Scientist: The target is the Fe2+ or Zn2+ uptake regulation protein from Mucilaginibacter sp. X5P1.

Target sequence: MKTFYFSPAPELPATFTGYCELHKYPLSVKKMYIVEQVLKMKATTDLDTLRNNVGQYCSGVSKSSVYQVLQWMIENGFVQKNINGHAQKVLYSPLGNRTSQ

Starting minibinder: HFFDPSDEADLEYLSELFKENPELKRAVEEAEDAELADEELVEAFKRILRRFSRRDRRRVMRIQYNSLRALSEEAAERFLAEVLAQ

Predicted structure:
């Protein structure tokens, strides 16, 4: 089975890729597309929307794969997880530009 | 979708299992990235499913089915049929 890419592989910020190398987080091509959409979030976004956004550029990306990348990014300070108290809905938002540590 | 609701609860559950079993997480990621033919992909996911305890398998099977649908709907249906036939 073959993954289809609907755009060139994204170029991620060098500080981010340097951070991944330092922390031994492997960036497959599919993960690069996921990270690109996560870093481009303008506002708070839910998991389904993020997965759908990735799917516009890269086939074969599951919600599980997006979820796993999000959890790593939360643990490393790139993303914040919030629960909307009224809707009991999990939302994600960027924490801004983090430099490599 | 037969296994649709509560996706995030299932994903959190799987994430905790992966923390306990990082080799299984790696195996899933490698299978998803390897561009396997449908038959090989189904066998890889069945092999991974058998590594989970009997208590966890039904929930993991549901998650694996939804992940496979993102890769190949034909593989997902084969996986489900073969697992349920056992």
């Amino acid at each position: 089975m073959k993954t289809f890419y609907f755009s060139p592989a994204p170029e991620l910020p060098a500080t981010f890729t340097g951070y991944c190398e330092l922390h031994k987080y492997p960036l497959s091509v599919k993960k690069m597309y996921i990270v690109e959409q996560v870093l481009k979030m303008k506002a708070t976004t839910d998991l389904d929307t993020l997965r759908n956004n990735v799917g516009q550029y890269c086939s074969g990306v599951s919600k599980s794969s997006v979820y796993q990348v999000l959890q790593w990014m939360i643990e490393n300070g790139f993303v914040q997880k919030n629960i909307n108290g009224h809707a009991q809905k999990v939302l994600y938002s960027p924490l801004g530009n983090r430099t490599s540590q | 979708h037969f296994f649709d609701p509560s996706d995030e609860a299932d994903l959190e559950y799987l994430s905790e299992l992966f923390k306990e079993n990082p080799e299984l997480k790696r195996a899933v990621e490698e299978a998803e990235d390897a561009e396997l033919a449908d038959e090989e992909l189904v066998e890889a996911f069945k092999r991974i499913l058998r590594r989970f305890s009997r208590r966890d398998r039904r929930r993991v099977m549901r998650i694996q089915y939804n992940s496979l649908r993102a890769l190949s709907e034909e593989a997902a249906e084969r996986f489900l049929a073969e697992v349920l036939a056992q």

Colleague: All structures and binding effects discussed here are computed, not measured.

Scientist: What does K19->S/E29->L/D33->E/L41->M do to the binder? E29 forms a salt bridge with target K31, while K19 grazes target E75, D33 target S28 and K30, and L41 target M1.

Colleague: The variant is predicted to bind worse, with no reliable pose. Leucine cannot keep the salt bridge, a plausible cause, though the other swaps may contribute.

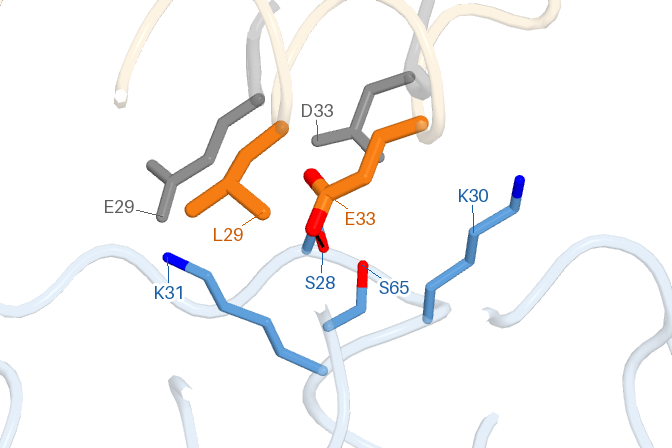
D33->E/E29->L near target S28, K30, K31 and S65, with old side chains gray, new ones orange and target residues blue. The close-ups each come from a single predicted structure, whose polar contacts are dashed; the description keeps to bonds found in a majority of the models.

Scientist: And V28->A, in helix 2, where the valine has no lasting target contact?

Colleague: That is a predicted gain and becomes the baseline. Alanine makes no lasting contact either, so the contacts don't explain it.

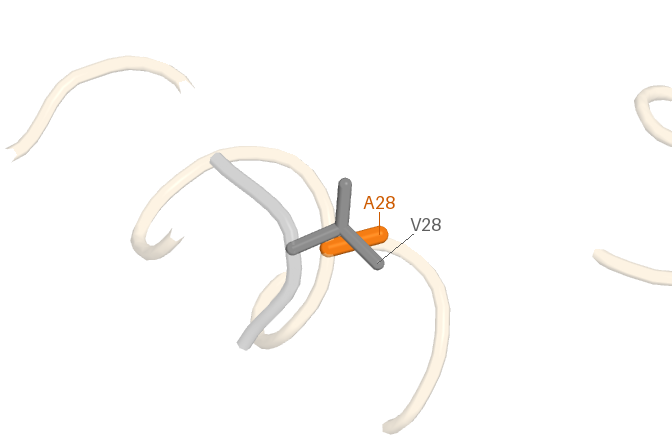
V28->A, with no target residue close enough to draw.

Scientist: What about E12->Q/A37->V? E12 in helix 1 brushes target Y67, and loop residue A37 has no regular partner.

Colleague: The modelled interaction gets much weaker. The binder shifts, forming salt bridges to target K81 and K30, but its E8 loses target L47 and the hydrogen bond to Y92, and its L11 leaves target K63. The new charge pairs apparently cannot compensate.

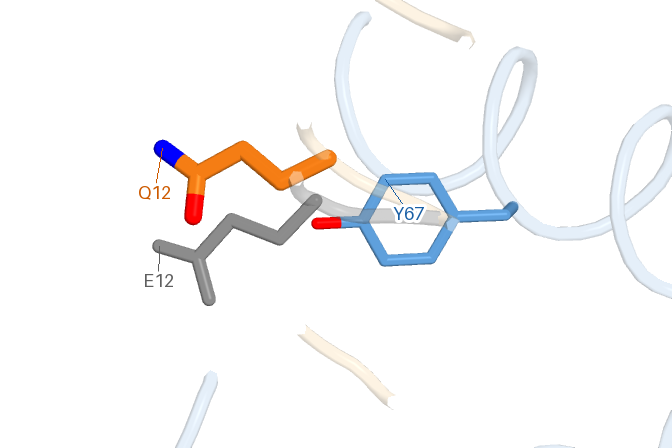
E12->Q beside target Y67.

Scientist: How does E12->F fare, at that same light contact with target Y67?

Colleague: It brings a large predicted loss, and the binder cannot be placed reliably. An aromatic ring seems a poor substitute for glutamate here, despite the neighboring tyrosine.

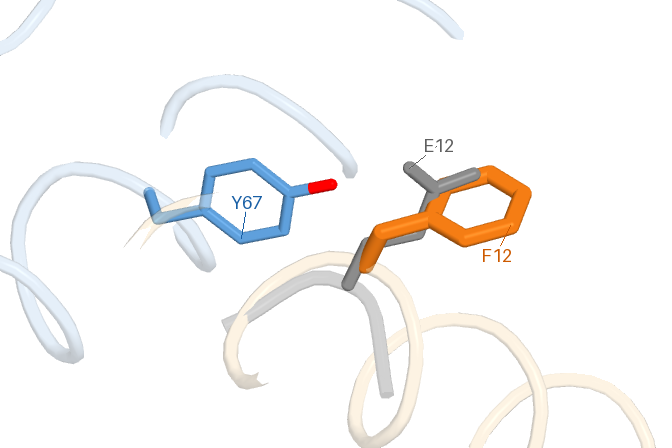
E12->F beside target Y67.

Scientist: Take E8->L/L11->M/E12->I/S67->Q. In helix 1, E8 lies against target L47, Y67 and V90 and hydrogen-bonds to Y92, L11 rests on target K63, S64 and Y67, and E12 brushes that tyrosine. S67 in helix 4 skims target S62 and S64.

Colleague: Together they are computed to be very unfavorable, leaving no dependable pose. Leucine cannot supply E8's hydrogen bond, but no single swap can be blamed.

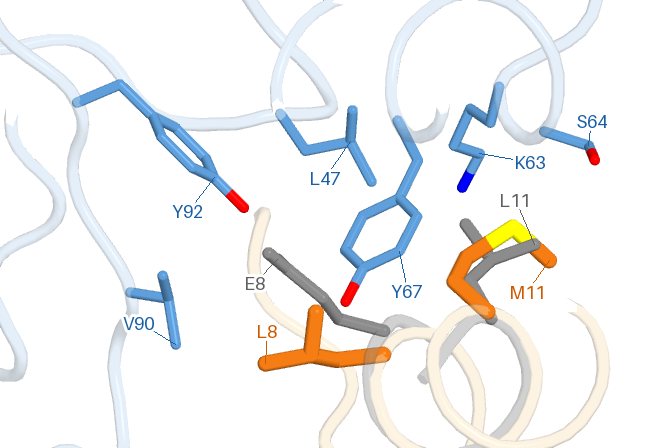
L11->M/E8->L among target L47, K63, S64, Y67, V90 and Y92.

Scientist: What happens with E32->T? This helix 2 glutamate hydrogen-bonds to target S62 and S65 and has a backbone hydrogen bond to target K30.

Colleague: Predicted binding is far worse, and no clear pose emerges. Threonine is probably too short to reach both serines, and it lacks the carboxylate that suits their hydroxyls.

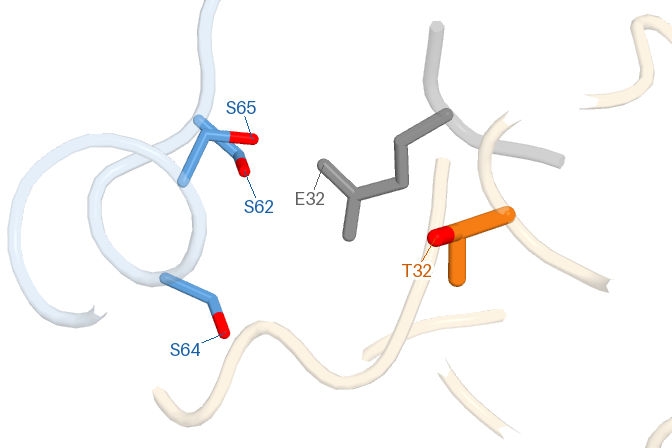
E32->T near target S62, S64 and S65.

Scientist: And D33->N/D38->E? D33 lightly meets target S28 and K30, while D38 in helix 3 hydrogen-bonds to the backbone of target M1.

Colleague: The pair is predicted to be very harmful, with no trustworthy pose. Removing a negative charge near target K30 could matter, as could lengthening the side chain at binder position 38.

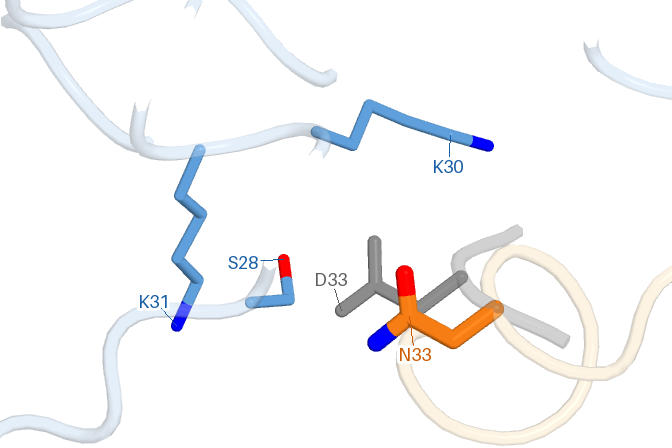
D33->N near target S28, K30 and K31.

Scientist: What of L11->Y/S67->L? L11 sits against target K63, S64 and Y67, and S67 just reaches target S62 and S64.

Colleague: The modelled interaction weakens greatly, and the placement becomes uncertain. Tyrosine may crowd its site, or leucine may suit the polar serines poorly.

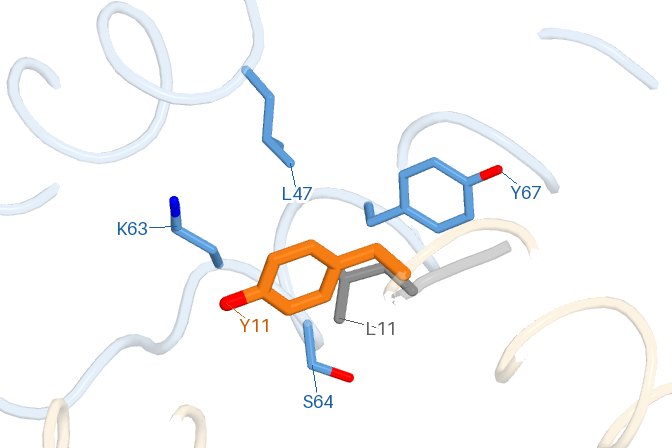
L11->Y among target L47, K63, S64 and Y67.

Scientist: Suppose the only swap is L11->F, against those same target residues, K63, S64 and Y67.

Colleague: That is a predicted loss. The ring keeps those contacts and adds target L47, but binder E8 comes off target Y67. The extra bulk seems to disturb its neighbor.

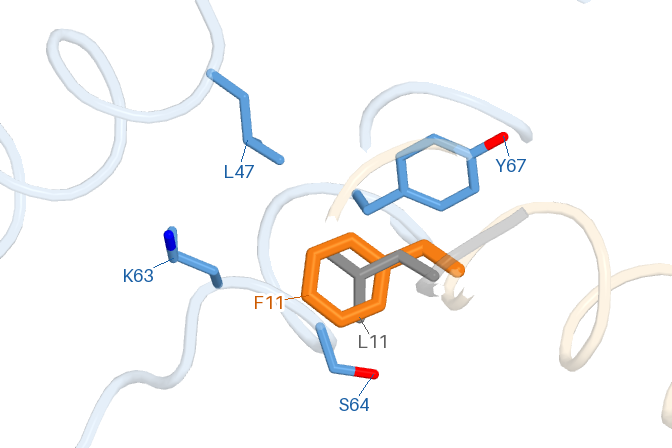
L11->F among target L47, K63, S64 and Y67.

Scientist: How about H1->Q/E12->L? The terminal H1 has no consistent target contact, and E12 grazes target Y67.

Colleague: This variant is predicted to bind far worse. Glutamine finds no partner and leucine still only grazes the tyrosine, so the contacts offer no explanation.

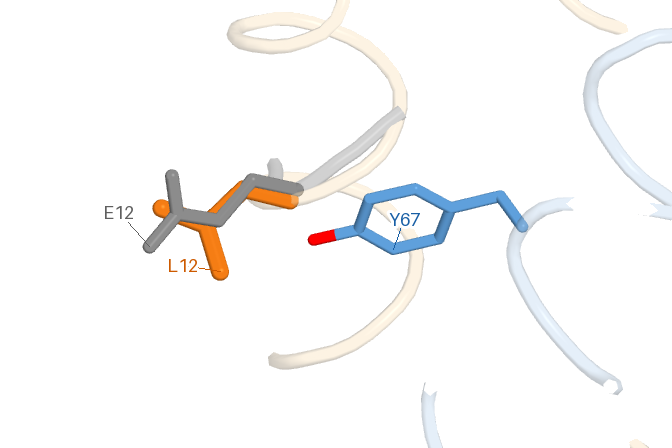
E12->L beside target Y67.

Scientist: And E12->I alone, at the edge of target Y67?

Colleague: It is computed to be strongly unfavorable, although isoleucine now nestles against the tyrosine. Glutamate may matter for its charge or its compatibility with a helix more than for direct contact.

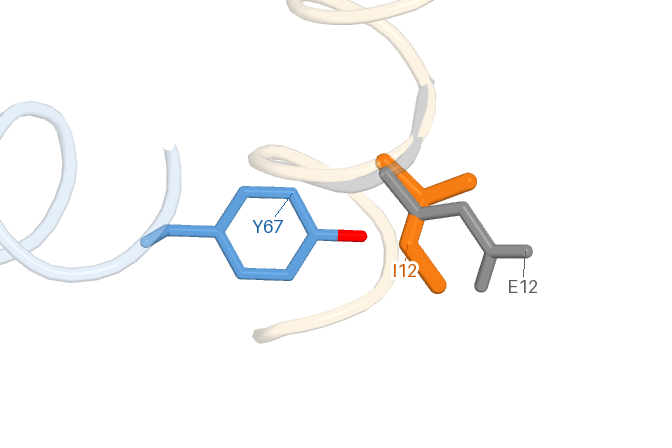
E12->I beside target Y67.

Scientist: What does D7->N/E8->H do? Loop residue D7 has no stable target contact, while E8 contacts target L47, Y67 and V90 and hydrogen-bonds to Y92.

Colleague: It is predicted to be harmless but no improvement, so the baseline stays. Histidine preserves those interactions and also leans on target Y92. Packing plus hydrogen bonding may count more here than negative charge.

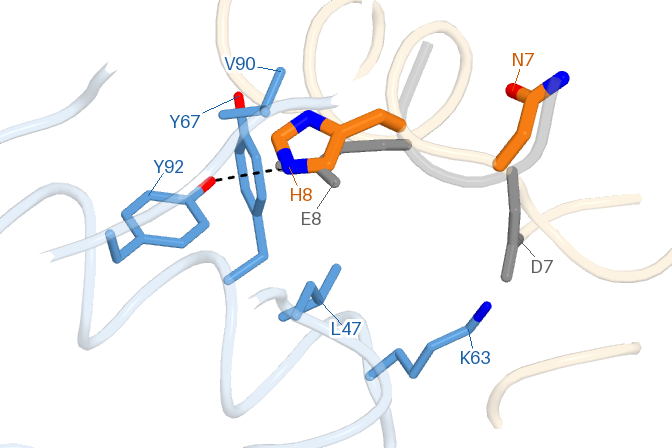
E8->H/D7->N near target L47, K63, Y67, V90 and Y92.

Scientist: Consider E12->F/L36->I. E12 brushes target Y67, and loop residue L36 brushes target M1.

Colleague: The modelled interaction gets weaker. F12 hardly meets the tyrosine, I36 loses its contact, and the binder moves. Its D4 engages target S62 and K63, its E8 leaves target L47 and switches its hydrogen bond from target Y92 to Y67, and its E32 loses the backbone bond to target K30. That looks like a poor exchange.

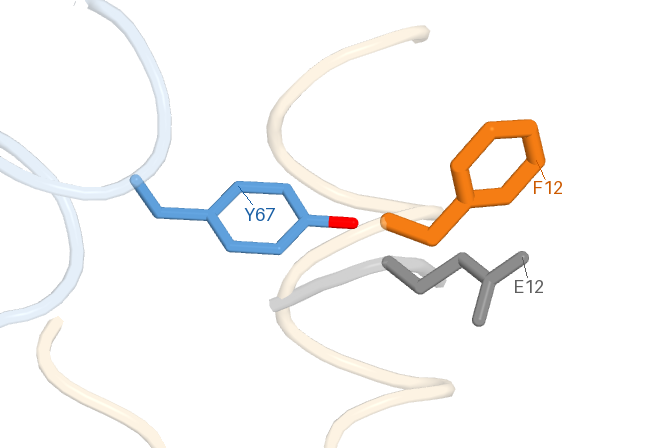
E12->F beside target Y67.

Scientist: What about S6->V/L71->I? S6 is in a loop without a regular target partner, and L71 in helix 4 rests on target G60.

Colleague: The pair is predicted to be helpful and joins V28->A in the baseline. V6 makes a backbone hydrogen bond to target K63, while I71 only skims target M1 and G60. Valine might settle the loop into a bonding position, though neither swap is isolated.

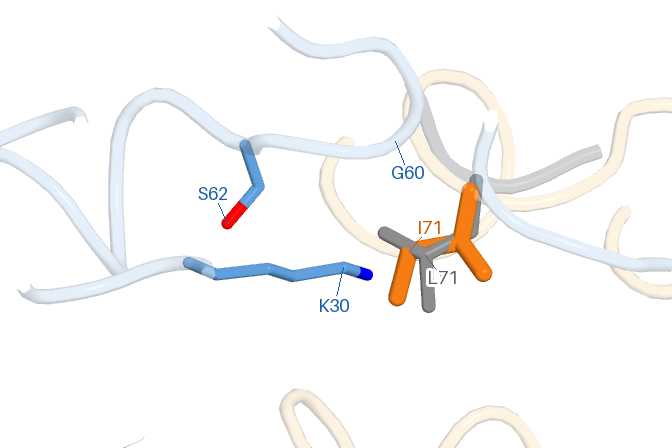
L71->I near target K30, G60 and S62.

Scientist: Then V6->E/E8->F/F18->Y/I71->Q? V6 and I71 have the contacts just described, E8 lies against target L47, Y67, V90 and its hydrogen-bond partner Y92, and F18 in helix 1 grazes target Q68.

Colleague: The predicted loss is large. E6 keeps the backbone bond, Y18 settles against target Q68, and binder D4 gains contacts. However, F8 retains only target Y67 and V90, Q71 disengages, and binder L11, E32 and D33 each lose an interaction. Phenylalanine's inability to hydrogen-bond to target Y92 may be part of the cause.

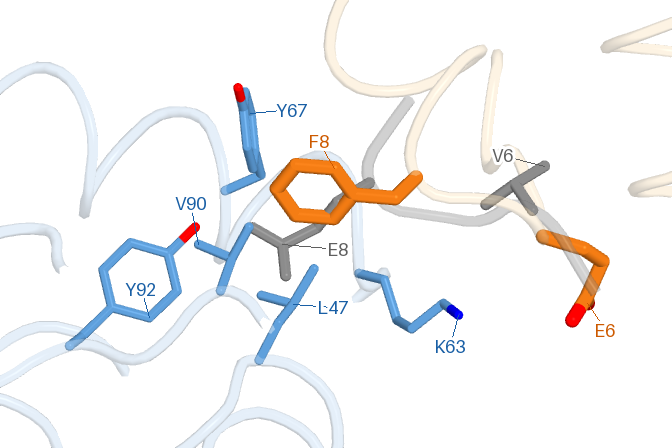
E8->F/V6->E near target L47, K63, Y67, V90 and Y92.

Scientist: How does F18->Y/N21->S/K25->Q/S67->D compare? F18 and helix 2's K25 both brush target Q68, loop residue N21 has no lasting contact, and S67 skims target S62 and S64.

Colleague: The modelled interaction gets stronger, and all four swaps enter the baseline. Q25 hydrogen-bonds to target Q68, D67 sits against target S62 and hydrogen-bonds to S64, and binder E32 adds a bond to the backbone of target S62. Contacts at binder positions 18 and 21 are unchanged. The richer polar network probably helps, but the credit belongs to the set.

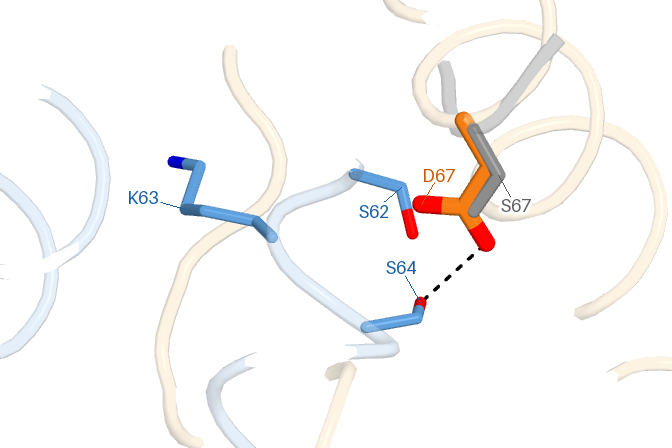
S67->D near target S62, K63 and S64.

Scientist: And D38->N? In this baseline, D38 only just reaches target M1.

Colleague: Predicted binding is essentially unchanged, and the baseline keeps aspartate. Asparagine has no persistent contact, suggesting that this charge and light touch matter little.

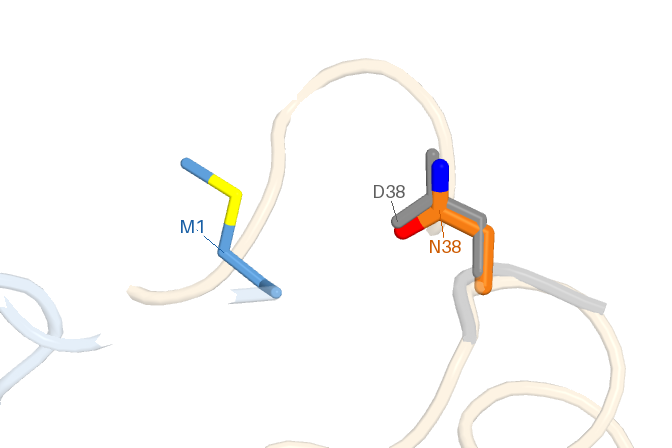
D38->N near target M1.

Scientist: What follows from D67->M/I71->L? D67 contacts target S62 and hydrogen-bonds to S64, while I71 grazes target M1 and G60.

Colleague: That is computed to be unfavorable. M67 lies against both serines and L71 against target G60, but the hydrogen bond is gone. Nonpolar contact may not repay its loss, though either swap could be responsible.

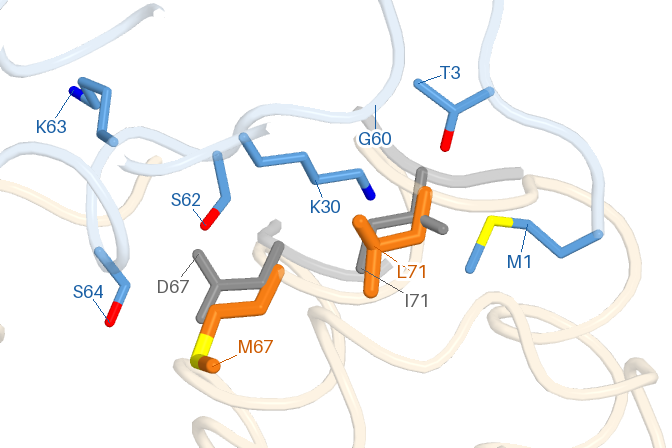
D67->M/I71->L near target M1, T3, K30, G60, S62, K63 and S64.

Scientist: What about L14->I/E29->P? L14 in helix 1 brushes target S64, and E29 forms the salt bridge with target K31.

Colleague: The variant is predicted to bind much worse and has no reliable pose. Proline removes the charge pair and probably distorts helix 2, although isoleucine may contribute too.

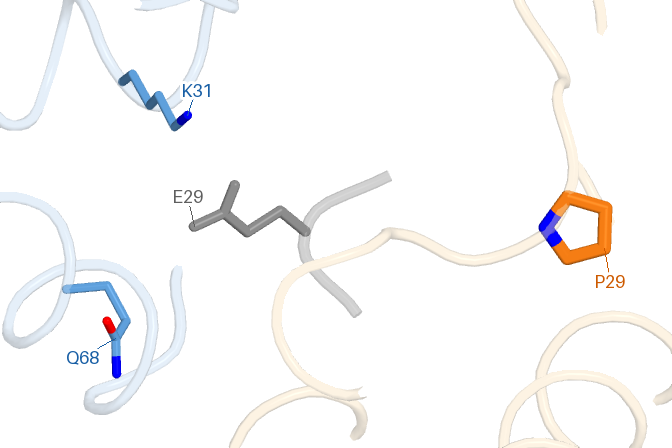
E29->P laid onto the baseline's pose, near target K31 and Q68.

Scientist: Which design comes out best overall?

Colleague: The one carrying S6->V/F18->Y/N21->S/K25->Q/V28->A/S67->D/L71->I. It is predicted to bind far better than the start, and its interface is modelled with confidence.

Final sequence: HFFDPVDEADLEYLSELYKESPELQRAAEEAEDAELADEELVEAFKRILRRFSRRDRRRVMRIQYNDLRAISEEAAERFLAEVLAQ

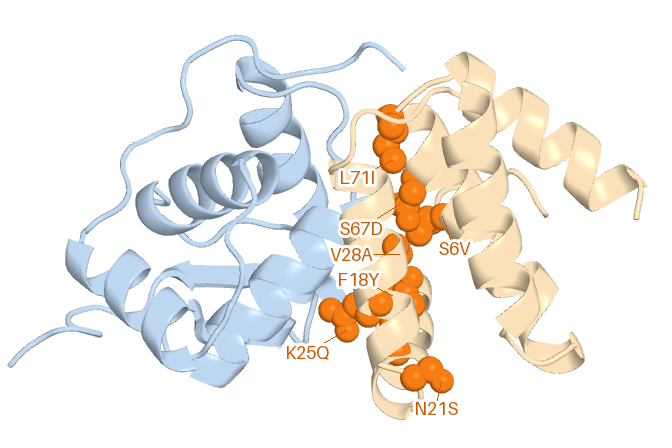
The final complex, with the target pale blue, the binder pale orange and side chains that differ from the start as orange spheres.

Scientist: So what does this target want from a binder?

Colleague: In helix 1, the predictions favor a side chain at position 8 that fits against target L47, Y67 and V90 while hydrogen-bonding to Y92, as glutamate and histidine do. They prefer leucine to an aromatic ring at 11, and glutamate at 12 despite its slight contact.

Elsewhere they favor polar partners: binder E29 for target K31, binder E32 for target S62 and S65, and binder D33 for target S28. Binder Q25 and D67 add hydrogen bonds to target Q68 and S64, and binder V6 a backbone bond to target K63, though their support comes from combined swaps. Alanine is preferred to valine at 28, for no visible reason.

The predictions argue against hydrophobic replacements at 12, threonine at 32, and combinations that remove the salt bridge at 29 or trade hydrogen bonds at 8 or 67 for nonpolar bulk.